# Covering a helix and its neighboring loops on ribonuclease P protein

The target is the ribonuclease P protein component from Algiphilus, and the surface in question is a patchwork. At its center runs a helix contributing Arg68, Phe71, Leu72, Arg73 and Cys74, followed by a loop from Ala75 to Pro78. Around it lie the target's N-terminal segment, the stretch from Pro39 to Leu45, and a second helix carrying Trp105, Asp109 and Lys113. Greasy spots sit among many positive charges.

The binder is a nanobody, numbered sequentially along the chain. In the starting design, CDR1 and CDR2 cover the central helix and the loop after it, while CDR3 reaches toward the N-terminal segment. Binder Arg58 forms a salt bridge with target Asp109, and binder Asp103 forms one with target Arg9.

Structures and outcomes here are computed, not measured: each verdict reflects how a structure prediction model scores the variant's interface. Whether any of these designs binds is unknown.

Target sequence: MTNPPRPQRLRLPREFAQVMKRGRRHRGRICTVVALPQPQSPARLGLAISRKASPSAVRRNRIKRLTRASFLRCAPRPGWYVVMARPGAGRSPDSEIVADLEQLWSALDASSKQ

Starting design: EVQLVESGGGLVQAGGSLRLSCAASGFTSDDQINYWYRQAPGKEREWVAAILVSGNTRYADSVKGRFTISRDNSKNTVYLQMNSLKPEDTAVYYCNVALFGDDGGAESYWGQGTQVTVSS

Predicted complex (target, then binder):
């Protein structure tokens, strides 16, 4: 069996920095997705949910789980993606965060394929 | 141990069809994204299609309308139906599965590839 390559998530600071410098930002109401096309590699996801989004570690972890689940359901074409949440995002209901993320993923699939 | 085995490649005339299969074993997670990639001689590997947990599909522009990815969860098998084949579709086709962990990280596994040759 082929050995697995690197994990799909963004792990190295260099990869994260590359997405942040070269990627295209897509702003939603609650979250922002920075996208960098990578047609030769499987998709990678990075989660940048800071204390500014919520002071609660439990709440930040919930937002991360919602983001991961939305990516699994709705991921666009392979690319490297970083998801950020706006300051105060933790006060938004889960359903609004999910709707915001799904709109972002859908917009990325429909309009930014080039 | 995760194993992916592609099959269904071969030689076909332009305009023809082939159906590729990717049989997967060695994992039980439903948190997966399945991909097809291809690599033509002298070229970089390129993404062809994806099928998500939701069943939603994604396609490279060069294959939209001609290729269809699907998954049969009861057989743990992913398919690529390729119609209206062109000589530029000639490549080794690879299936890939990304298995996602709780932290958003994933491990990616590749099959050995199956050759598709489209003659004019």
């Amino acid at each position: 069996m082929t050995n697995p390559p690197r994990p799909q998530r963004l792990r190295l600071p260099r990869e994260f920095a590359q997405v942040m410098k070269r990627g295209r930002r897509h702003r939603g109401r609650i979250c922002t997705v920075v996208a960098l096309p990578q047609p030769q590699s499987p998709a990678r996801l990075g989660l940048a949910i800071s204390r500014k989004a919520s002071p609660s570690a439990v709440r930040r972890n919930r937002i991360k789980r919602l983001t991961r689940a939305s990516f699994l359901r709705c991921a666009p074409r392979p690319g490297w993606y970083v998801v950020m949440a706006r300051p105060g995002a933790g006060r938004s209901p889960d359903s609004e965060i999910v709707a915001d993320l799904e709109q972002l993923w859908s917009a990325l699939d429909a309009s930014s394929k080039q | 141990e995760v194993q992916l085995v592609e099959s269904g490649g071969g030689l076909v005339q332009a305009g023809g069809s082939l159906r590729l299969s990717c049989a997967a074993s060695g994992f039980t997670s439903d948190d997966q994204i399945n991909y097809w990639y291809r690599q033509a001689p002298g070229k970089e590997r390129e993404w062809v299609a994806a099928i998500l947990v939701s069943g939603n599909t994604r396609y490279a522009d060069s294959v939209k309308g001609r290729f269809t990815i699907s998954r049969d969860n009861s057989k743990n098998t992913v398919y690529l139906q390729m119609n209206s084949l062109k000589p530029e579709d000639t490549a080794v086709y690879y299936c890939n599965v990304a298995l996602f962990g709780d932290d958003g990280g994933a491990e990616s596994y590749w099959g050995q590839g199956t050759q598709v040759t489209v003659s004019s």

Each variant is compared with the incumbent, the best design so far. The old contacts come first, leaving room for a guess.

## L52G and A106Q

In CDR2, Leu52 lies against target Arg73, Cys74 and Ala75. In CDR3, Ala106 pairs backbone to backbone with target Gln8, its small side chain adding little. The variant trims the first to glycine and extends the second to glutamine.

The pair is favored by the calculation and becomes the incumbent. Gln106 keeps the backbone pairing, touches Gln8 and Leu45, and adds a side-chain hydrogen bond to the backbone of Leu45. Gly52 keeps only light contact with Leu72 and Ala75. Two links to Arg68 disappear, Asp31's salt bridge and a hydrogen bond from Phe100's backbone. The new polar reach of glutamine probably helps, but glycine's share cannot be separated.

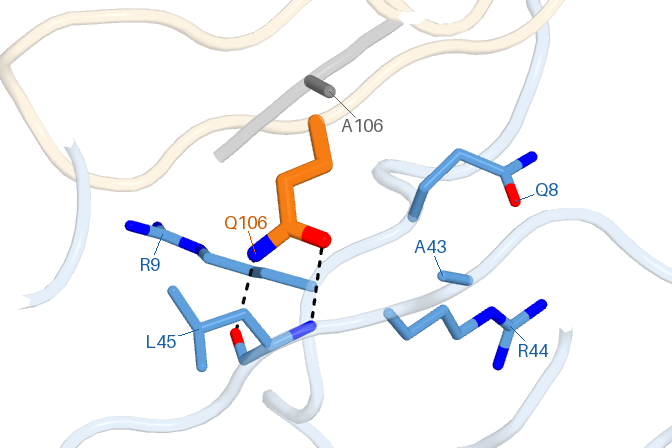
Close-up of A106Q with target Gln8, Arg9, Ala43, Arg44 and Leu45; here and in later close-ups the old side chain is gray, the new one orange and the target's residues blue. Only one of the repeated predictions is pictured each time, with dashes for its possible hydrogen bonds; the text follows the consensus of the predictions, so the two can differ.

## G104A and G105L

These neighboring CDR3 glycines sit near target Arg9, with Gly104 also close to Arg68, and neither makes much contact. The variant gives each a nonpolar side chain, small at 104 and larger at 105.

The calculation is indifferent, and the incumbent stays. Leu105 now rests on Arg9, while Ala104 has only a slight contact with Leu10. Elsewhere, Tyr37 lets go of Gln40. A plausible reading is that a nonpolar chain gains little from a charged arginine.

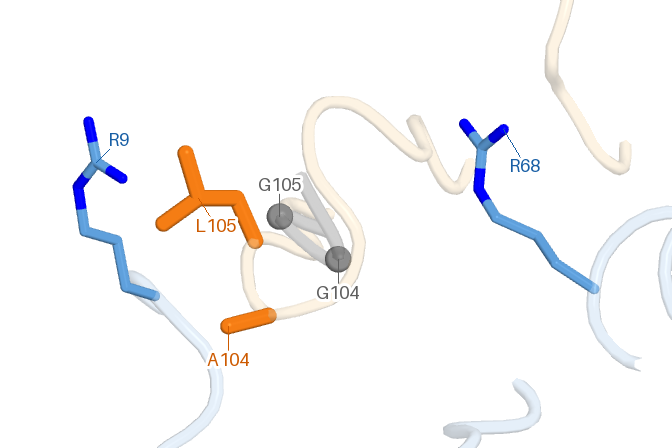
Close-up of G105L and G104A with target Arg9 and Arg68.

## F100I and S108Y

Phe100, in CDR3, presses on target Phe71 and Leu72. Ser108, further along the loop, touches Gln8. The variant exchanges the aromatic ring for branched isoleucine and the small serine for tyrosine.

Again the verdict is level, neither favored nor disfavored by the calculation, and nothing is carried forward. Ile100 holds the same two target residues. Tyr108 reaches Pro42 and Arg44, and its side chain hydrogen-bonds to the backbone of Ala43. Tyr35 gives up its own contact with Pro42 and its bond to Ala43, so the likely story is one tyrosine replacing another.

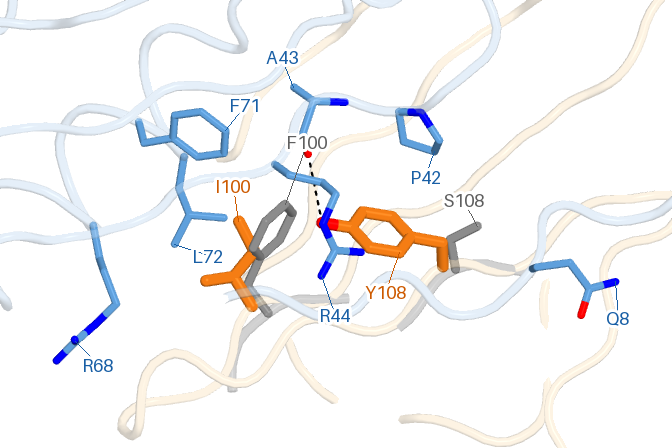
Close-up of S108Y and F100I with target Gln8, Pro42, Ala43, Arg44, Arg68, Phe71 and Leu72.

## G52Q and F100L

Gly52 lies lightly by target Leu72 and Ala75, and Phe100 still covers Phe71 and Leu72. This variant places a longer polar chain at 52 and leucine at 100.

It is strongly disfavored by the calculation, and the incumbent remains. The model no longer places the binder with confidence, so there are no new contacts to read. Loss of the aromatic ring is not a sufficient explanation, since isoleucine at 100 was tolerated in other company. Which substitution does the damage is unresolved.

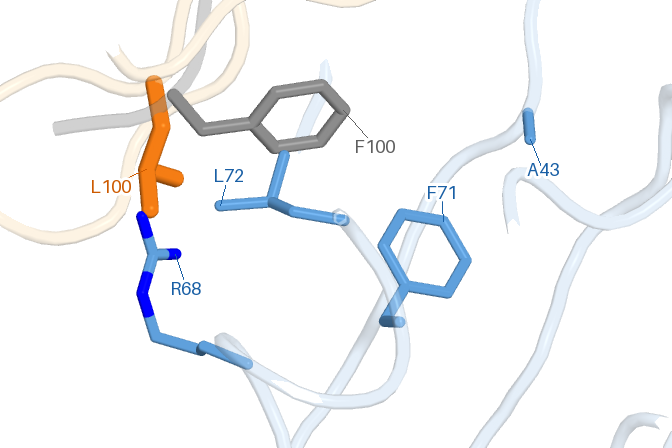
Close-up of F100L, the variant laid onto the earlier design's pose, with target Ala43, Arg68, Phe71 and Leu72.

## D31S and N56E

Asp31, in CDR1, touches target Leu72, having already lost its salt bridge to Arg68. Asn56, in CDR2, grazes Arg73, Cys74 and Ala75. The variant removes a negative charge at 31 and introduces one at 56.

The calculation sees no real difference, so the incumbent stands. Ser31 retains a faint contact with Leu72, Glu56 settles against Cys74, and Ser108 picks up Pro42. No salt bridge appears at Glu56, which may be why the added charge brings no predicted gain.

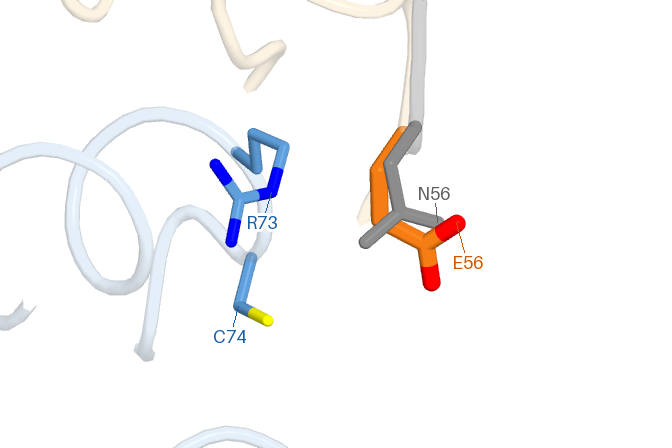
Close-up of N56E with target Arg73 and Cys74.

## G52L and F100P

Position 52 is again the glycine beside Leu72 and Ala75, and position 100 the phenylalanine on Phe71 and Leu72. The variant restores the starting design's leucine at 52 and puts proline at 100.

This too is strongly disfavored by the calculation and is set aside. No trustworthy placement emerges. Proline's rigid backbone may not suit the CDR3 loop, though the paired change at 52 prevents a firm assignment.

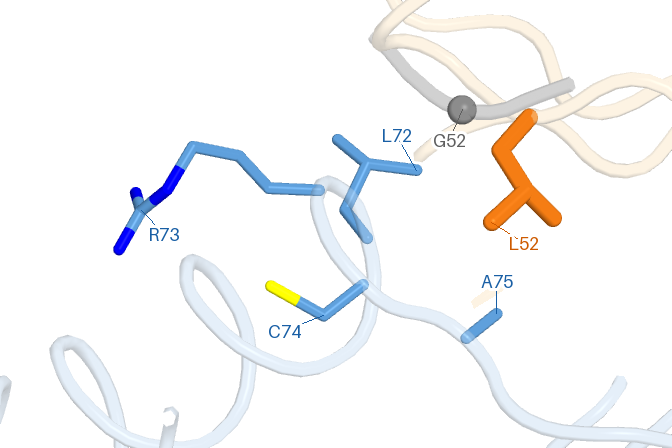
Close-up of G52L with target Leu72, Arg73, Cys74 and Ala75.

## S54N and R58K

Both positions are in CDR2. Ser54 touches target Arg73 and hydrogen-bonds through its side chain to that residue's backbone. Arg58 bridges to Asp109, touches Pro76, and bonds to the backbones of Cys74 and Ala75.

The exchange is neutral by the calculation, leaving the incumbent in place. Asn54 stays on Arg73 without the hydrogen bond. Lys58 keeps the salt bridge and the bond to Cys74, but loses Ala75 and Pro76. Preserving the positive charge opposite Asp109 probably accounts for much of the tolerance.

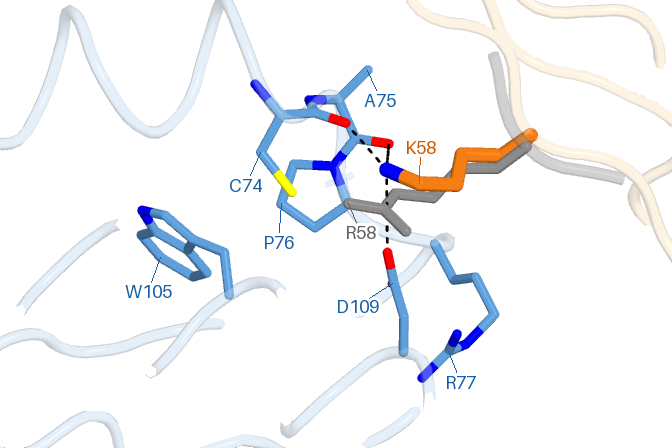
Close-up of R58K with target Cys74, Ala75, Pro76, Arg77, Trp105 and Asp109.

## I33M and G105E

Ile33, in CDR1, sits on target Phe71, Leu72 and Ala75. Gly105, in CDR3, hovers near Arg9. The variant offers methionine, a more flexible nonpolar chain, and glutamate, a negative one.

The combination is favored by the calculation and becomes the new incumbent. Met33 covers the same three residues, and Glu105 now lies against Arg9. Tyr35 shifts from Pro42 and Ala43 to Ala75, with a side-chain hydrogen bond to the backbone of Pro76. Opposite charges at 105 and Arg9 offer a sensible partial explanation, but methionine's contribution is not isolated.

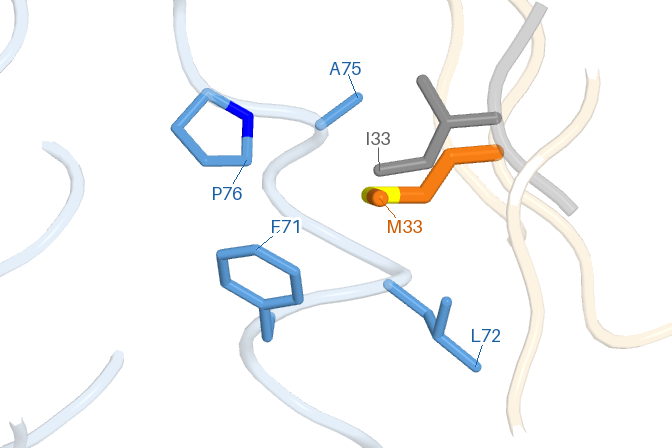
Close-up of I33M with target Phe71, Leu72, Ala75 and Pro76.

## M33I and V53P

Met33 rests on target Phe71, Leu72 and Ala75. Val53, in CDR2, touches Leu72 and Arg73 and pairs backbone to backbone with Leu72. The variant returns isoleucine to 33 and places proline at 53.

The result is strongly disfavored by the calculation, and the incumbent is kept. Ile33 retains all three contacts, but Pro53 keeps only Leu72's side of the surface and loses the backbone pairing. Proline lacks the backbone N–H of other residues, so it is the likelier culprit, especially as isoleucine served in the earlier incumbent.

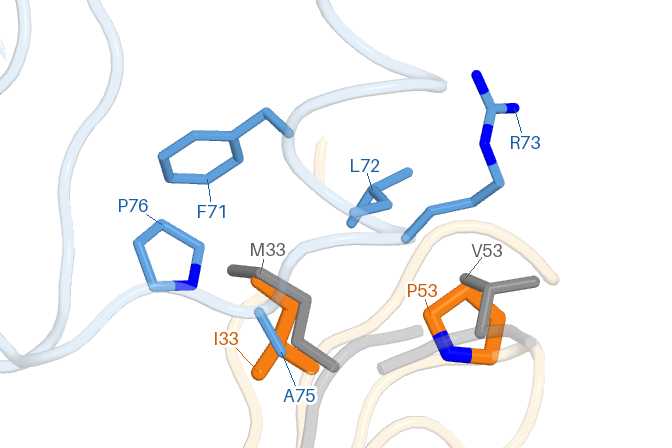
Close-up of M33I and V53P with target Phe71, Leu72, Arg73, Ala75 and Pro76.

## G52V and A98L

Gly52 makes light contact with target Leu72, Arg73 and Ala75, and Ala98, at the start of CDR3, grazes Leu72. Both are enlarged, to valine and leucine.

The calculation strongly disfavors the variant, which is dropped. Val52 presses on Ala75 and Leu98 on Ala43, yet Val53 loses its backbone pairing with Leu72, and Tyr35 loses both Ala75 and its bond to Pro76. The added bulk may displace these better contacts, though either substitution could be responsible.

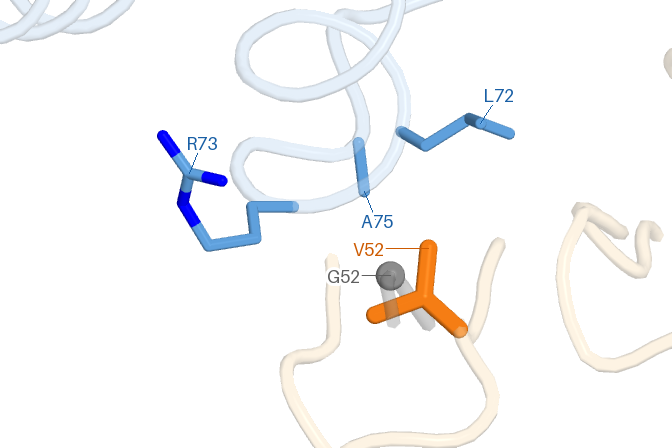
Close-up of G52V with target Leu72, Arg73 and Ala75.

## F100W and G104R

Phe100 now spans target Leu45, Arg68, Phe71 and Leu72. Gly104 hydrogen-bonds to Arg68 through its backbone. The variant enlarges the aromatic group and adds a positive charge.

It is disfavored by the calculation, and the incumbent holds. Trp100 keeps Arg68 and Leu72 but not Leu45 or Phe71. Arg104 loses the backbone bond and sits near Arg68, where like charges should repel. Asp103 also loses its salt bridge to Arg9. The two substitutions cannot be judged separately.

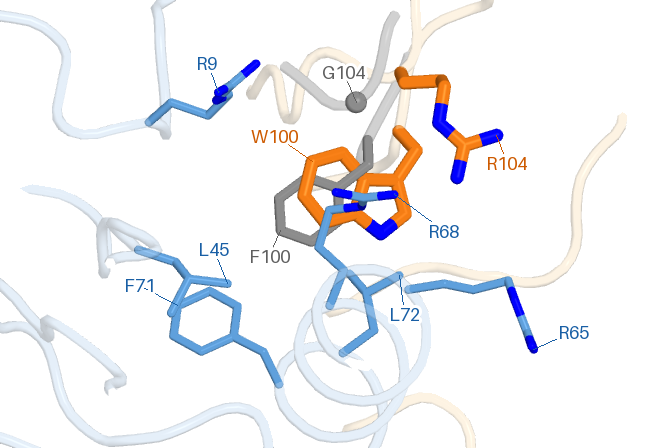
Close-up of F100W and G104R with target Arg9, Leu45, Arg65, Arg68, Phe71 and Leu72.

## Q32Y and R58K

Gln32, in CDR1, has no lasting contact with the target. Arg58 holds Asp109, Pro76 and the backbones of Cys74 and Ala75. They become tyrosine and lysine.

The calculation neither favors nor disfavors the change, and the incumbent continues. Tyr32 still finds nothing to hold. Lys58 loses only the bond to Ala75, and the retained charge pairing with Asp109 fits the flat result.

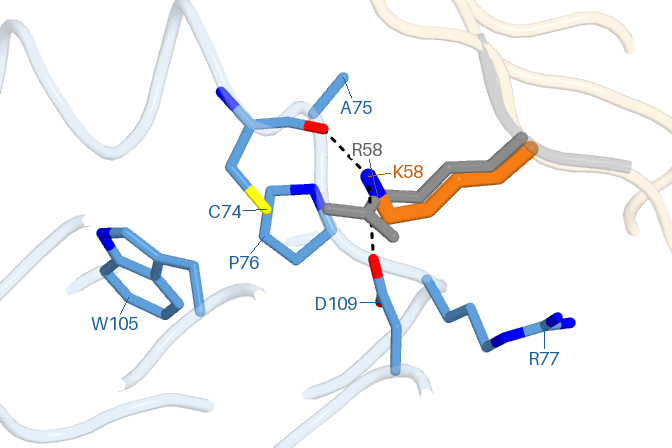
Close-up of R58K with target Cys74, Ala75, Pro76, Arg77, Trp105 and Asp109.

## S54T and R58K

Ser54 now only brushes target Arg73, while Arg58 keeps its full set of contacts. Threonine adds a little bulk at 54, and lysine again replaces arginine at 58.

The outcome is another near tie in the calculation, with no change of incumbent. Thr54 sits more firmly on Arg73. Lys58 preserves Asp109 and the Cys74 bond but drops Pro76 and Ala75. A modest gain may be offsetting a modest loss.

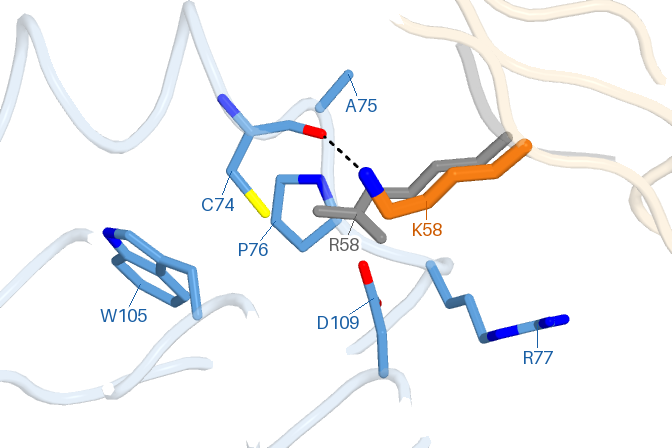
Close-up of R58K with target Cys74, Ala75, Pro76, Arg77, Trp105 and Asp109.

## G52K and F100L

Gly52 remains close to target Leu72, Arg73 and Ala75, and Phe100 covers Leu45, Arg68, Phe71 and Leu72. The variant places a long positive chain at 52 and leucine at 100.

It is strongly disfavored by the calculation, so the incumbent is unchanged. The model offers no dependable arrangement. Lysine's charge would be unwelcome near Arg73, a possible factor, but leucine at 100 is present as well.

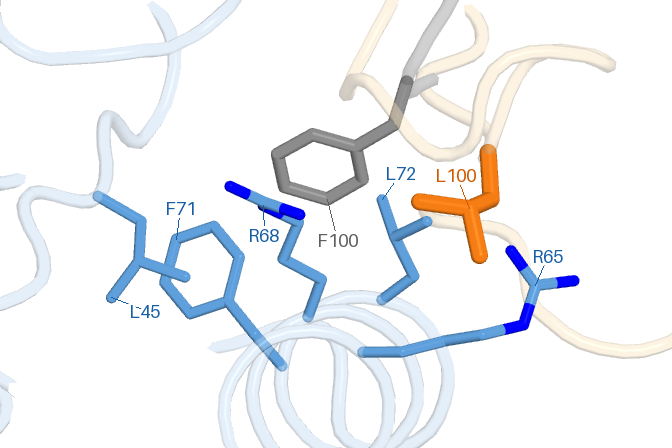
Close-up of F100L with target Leu45, Arg65, Arg68, Phe71 and Leu72.

## R58K and E107L

Arg58 makes its familiar contacts around target Asp109. Glu107, in CDR3, touches Pro7 in the N-terminal segment. Lysine and leucine take their places.

The calculation rates the variant level with the incumbent, which stays. Lys58 keeps its salt bridge, and Leu107 moves to Pro5. Asn56 gains a side-chain hydrogen bond to the backbone of Arg73, while Asp103 loses Arg9. Proline offers a nonpolar surface, so leucine's acceptance at 107 is reasonable.

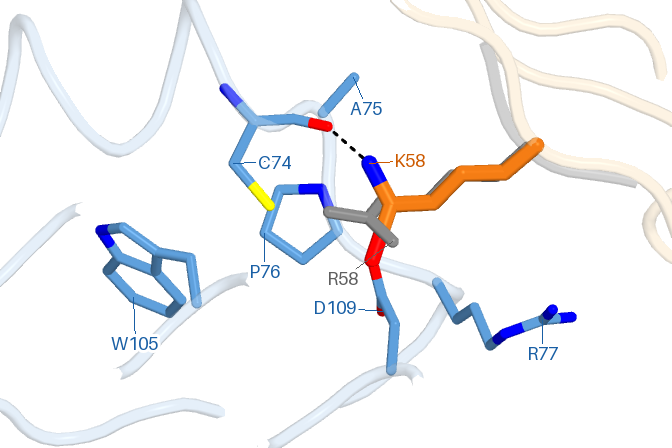
Close-up of R58K with target Cys74, Ala75, Pro76, Arg77, Trp105 and Asp109.

## Y35F and F100L

Tyr35, in CDR1, touches target Ala75 and hydrogen-bonds through its side chain to the backbone of Pro76. Phe100 covers its four-residue patch. The variant removes tyrosine's hydroxyl and exchanges phenylalanine for leucine.

This is strongly disfavored by the calculation and not carried forward. Confidence in the placement collapses. Phenylalanine cannot make tyrosine's side-chain hydrogen bond, which may contribute, but the change at 100 clouds the reading.

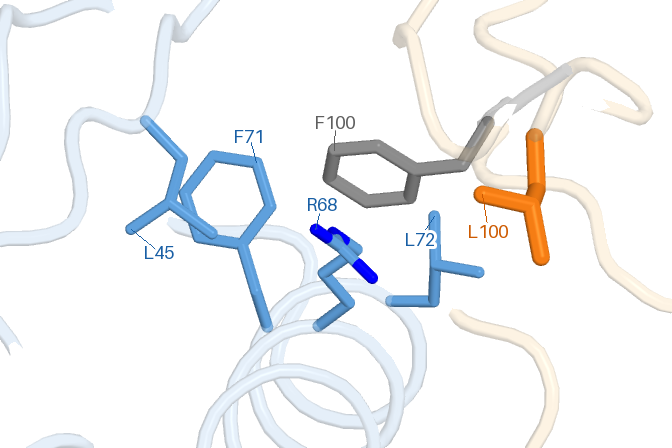
Close-up of F100L, the variant laid onto the earlier design's pose, with target Leu45, Arg68, Phe71 and Leu72.

## Q106Y and S108T

Gln106 pairs through its backbone with target Leu10, touches that residue, and sends side-chain hydrogen bonds to the backbones of Ala43 and Leu45. Ser108 pairs with Gln8 and touches Leu10. The variant introduces tyrosine and threonine.

The calculation disfavors it, and the incumbent survives. Tyr106 pairs with Gln8 instead, touches Gln8, Ala43, Arg44 and Phe71, and keeps a side-chain bond only to Ala43. Thr108 turns to Pro42. Asp103 loses Arg9, and Tyr109 loses Pro7. The larger side chains may upset an arrangement that suited the smaller ones.

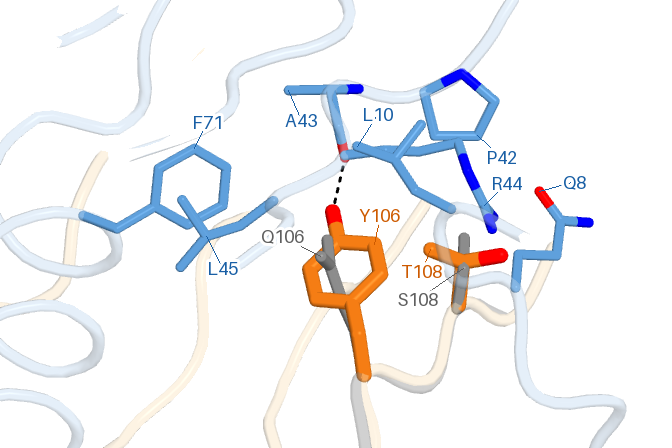
Close-up of Q106Y and S108T with target Gln8, Leu10, Pro42, Ala43, Arg44, Leu45 and Phe71.

## The final design

The best design carries I33M, L52G, G105E and A106Q, and it is strongly favored over the starting design by the calculation.

Final design: EVQLVESGGGLVQAGGSLRLSCAASGFTSDDQMNYWYRQAPGKEREWVAAIGVSGNTRYADSVKGRFTISRDNSKNTVYLQMNSLKPEDTAVYYCNVALFGDDGEQESYWGQGTQVTVSS

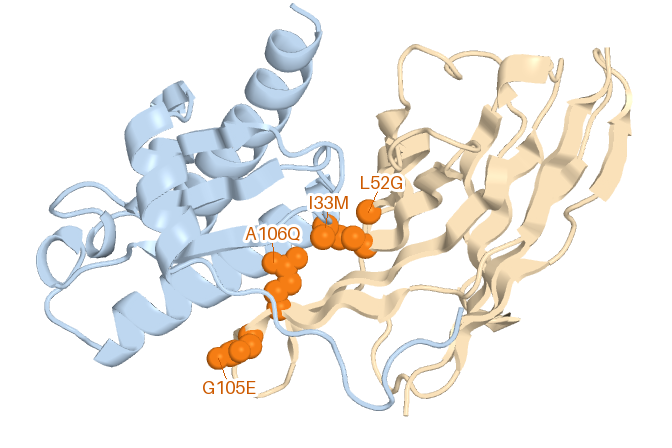
The whole final complex, with the target pale blue, the binder pale orange, and the side chains that differ from the start shown as orange spheres.

## What this target wants from a binder

The predictions favor a nonpolar residue at 33 over target Phe71, Leu72 and Ala75, and a backbone at 53 free to pair with Leu72, which argues against proline there. Phe100 anchors the greasy center. Isoleucine is tolerated in one pairing, whereas variants with leucine, proline or tryptophan all fare worse, always alongside another change.

Glycine is the safest choice at 52: every later variant that enlarges it fails, though never as a lone substitution. Tyr35 is worth keeping for its bond to Pro76, with similar doubt. At 58, a positive charge facing Asp109 matters more than the choice between arginine and lysine.

Toward the N-terminal segment, the predictions favor glutamine at 106, able to bond to the target's backbone, and glutamate at 105 beside Arg9. Asp103 also suits Arg9. Added positive charge near Arg68 or Arg73 is best avoided, as is extra bulk where the backbone already pairs closely with the target.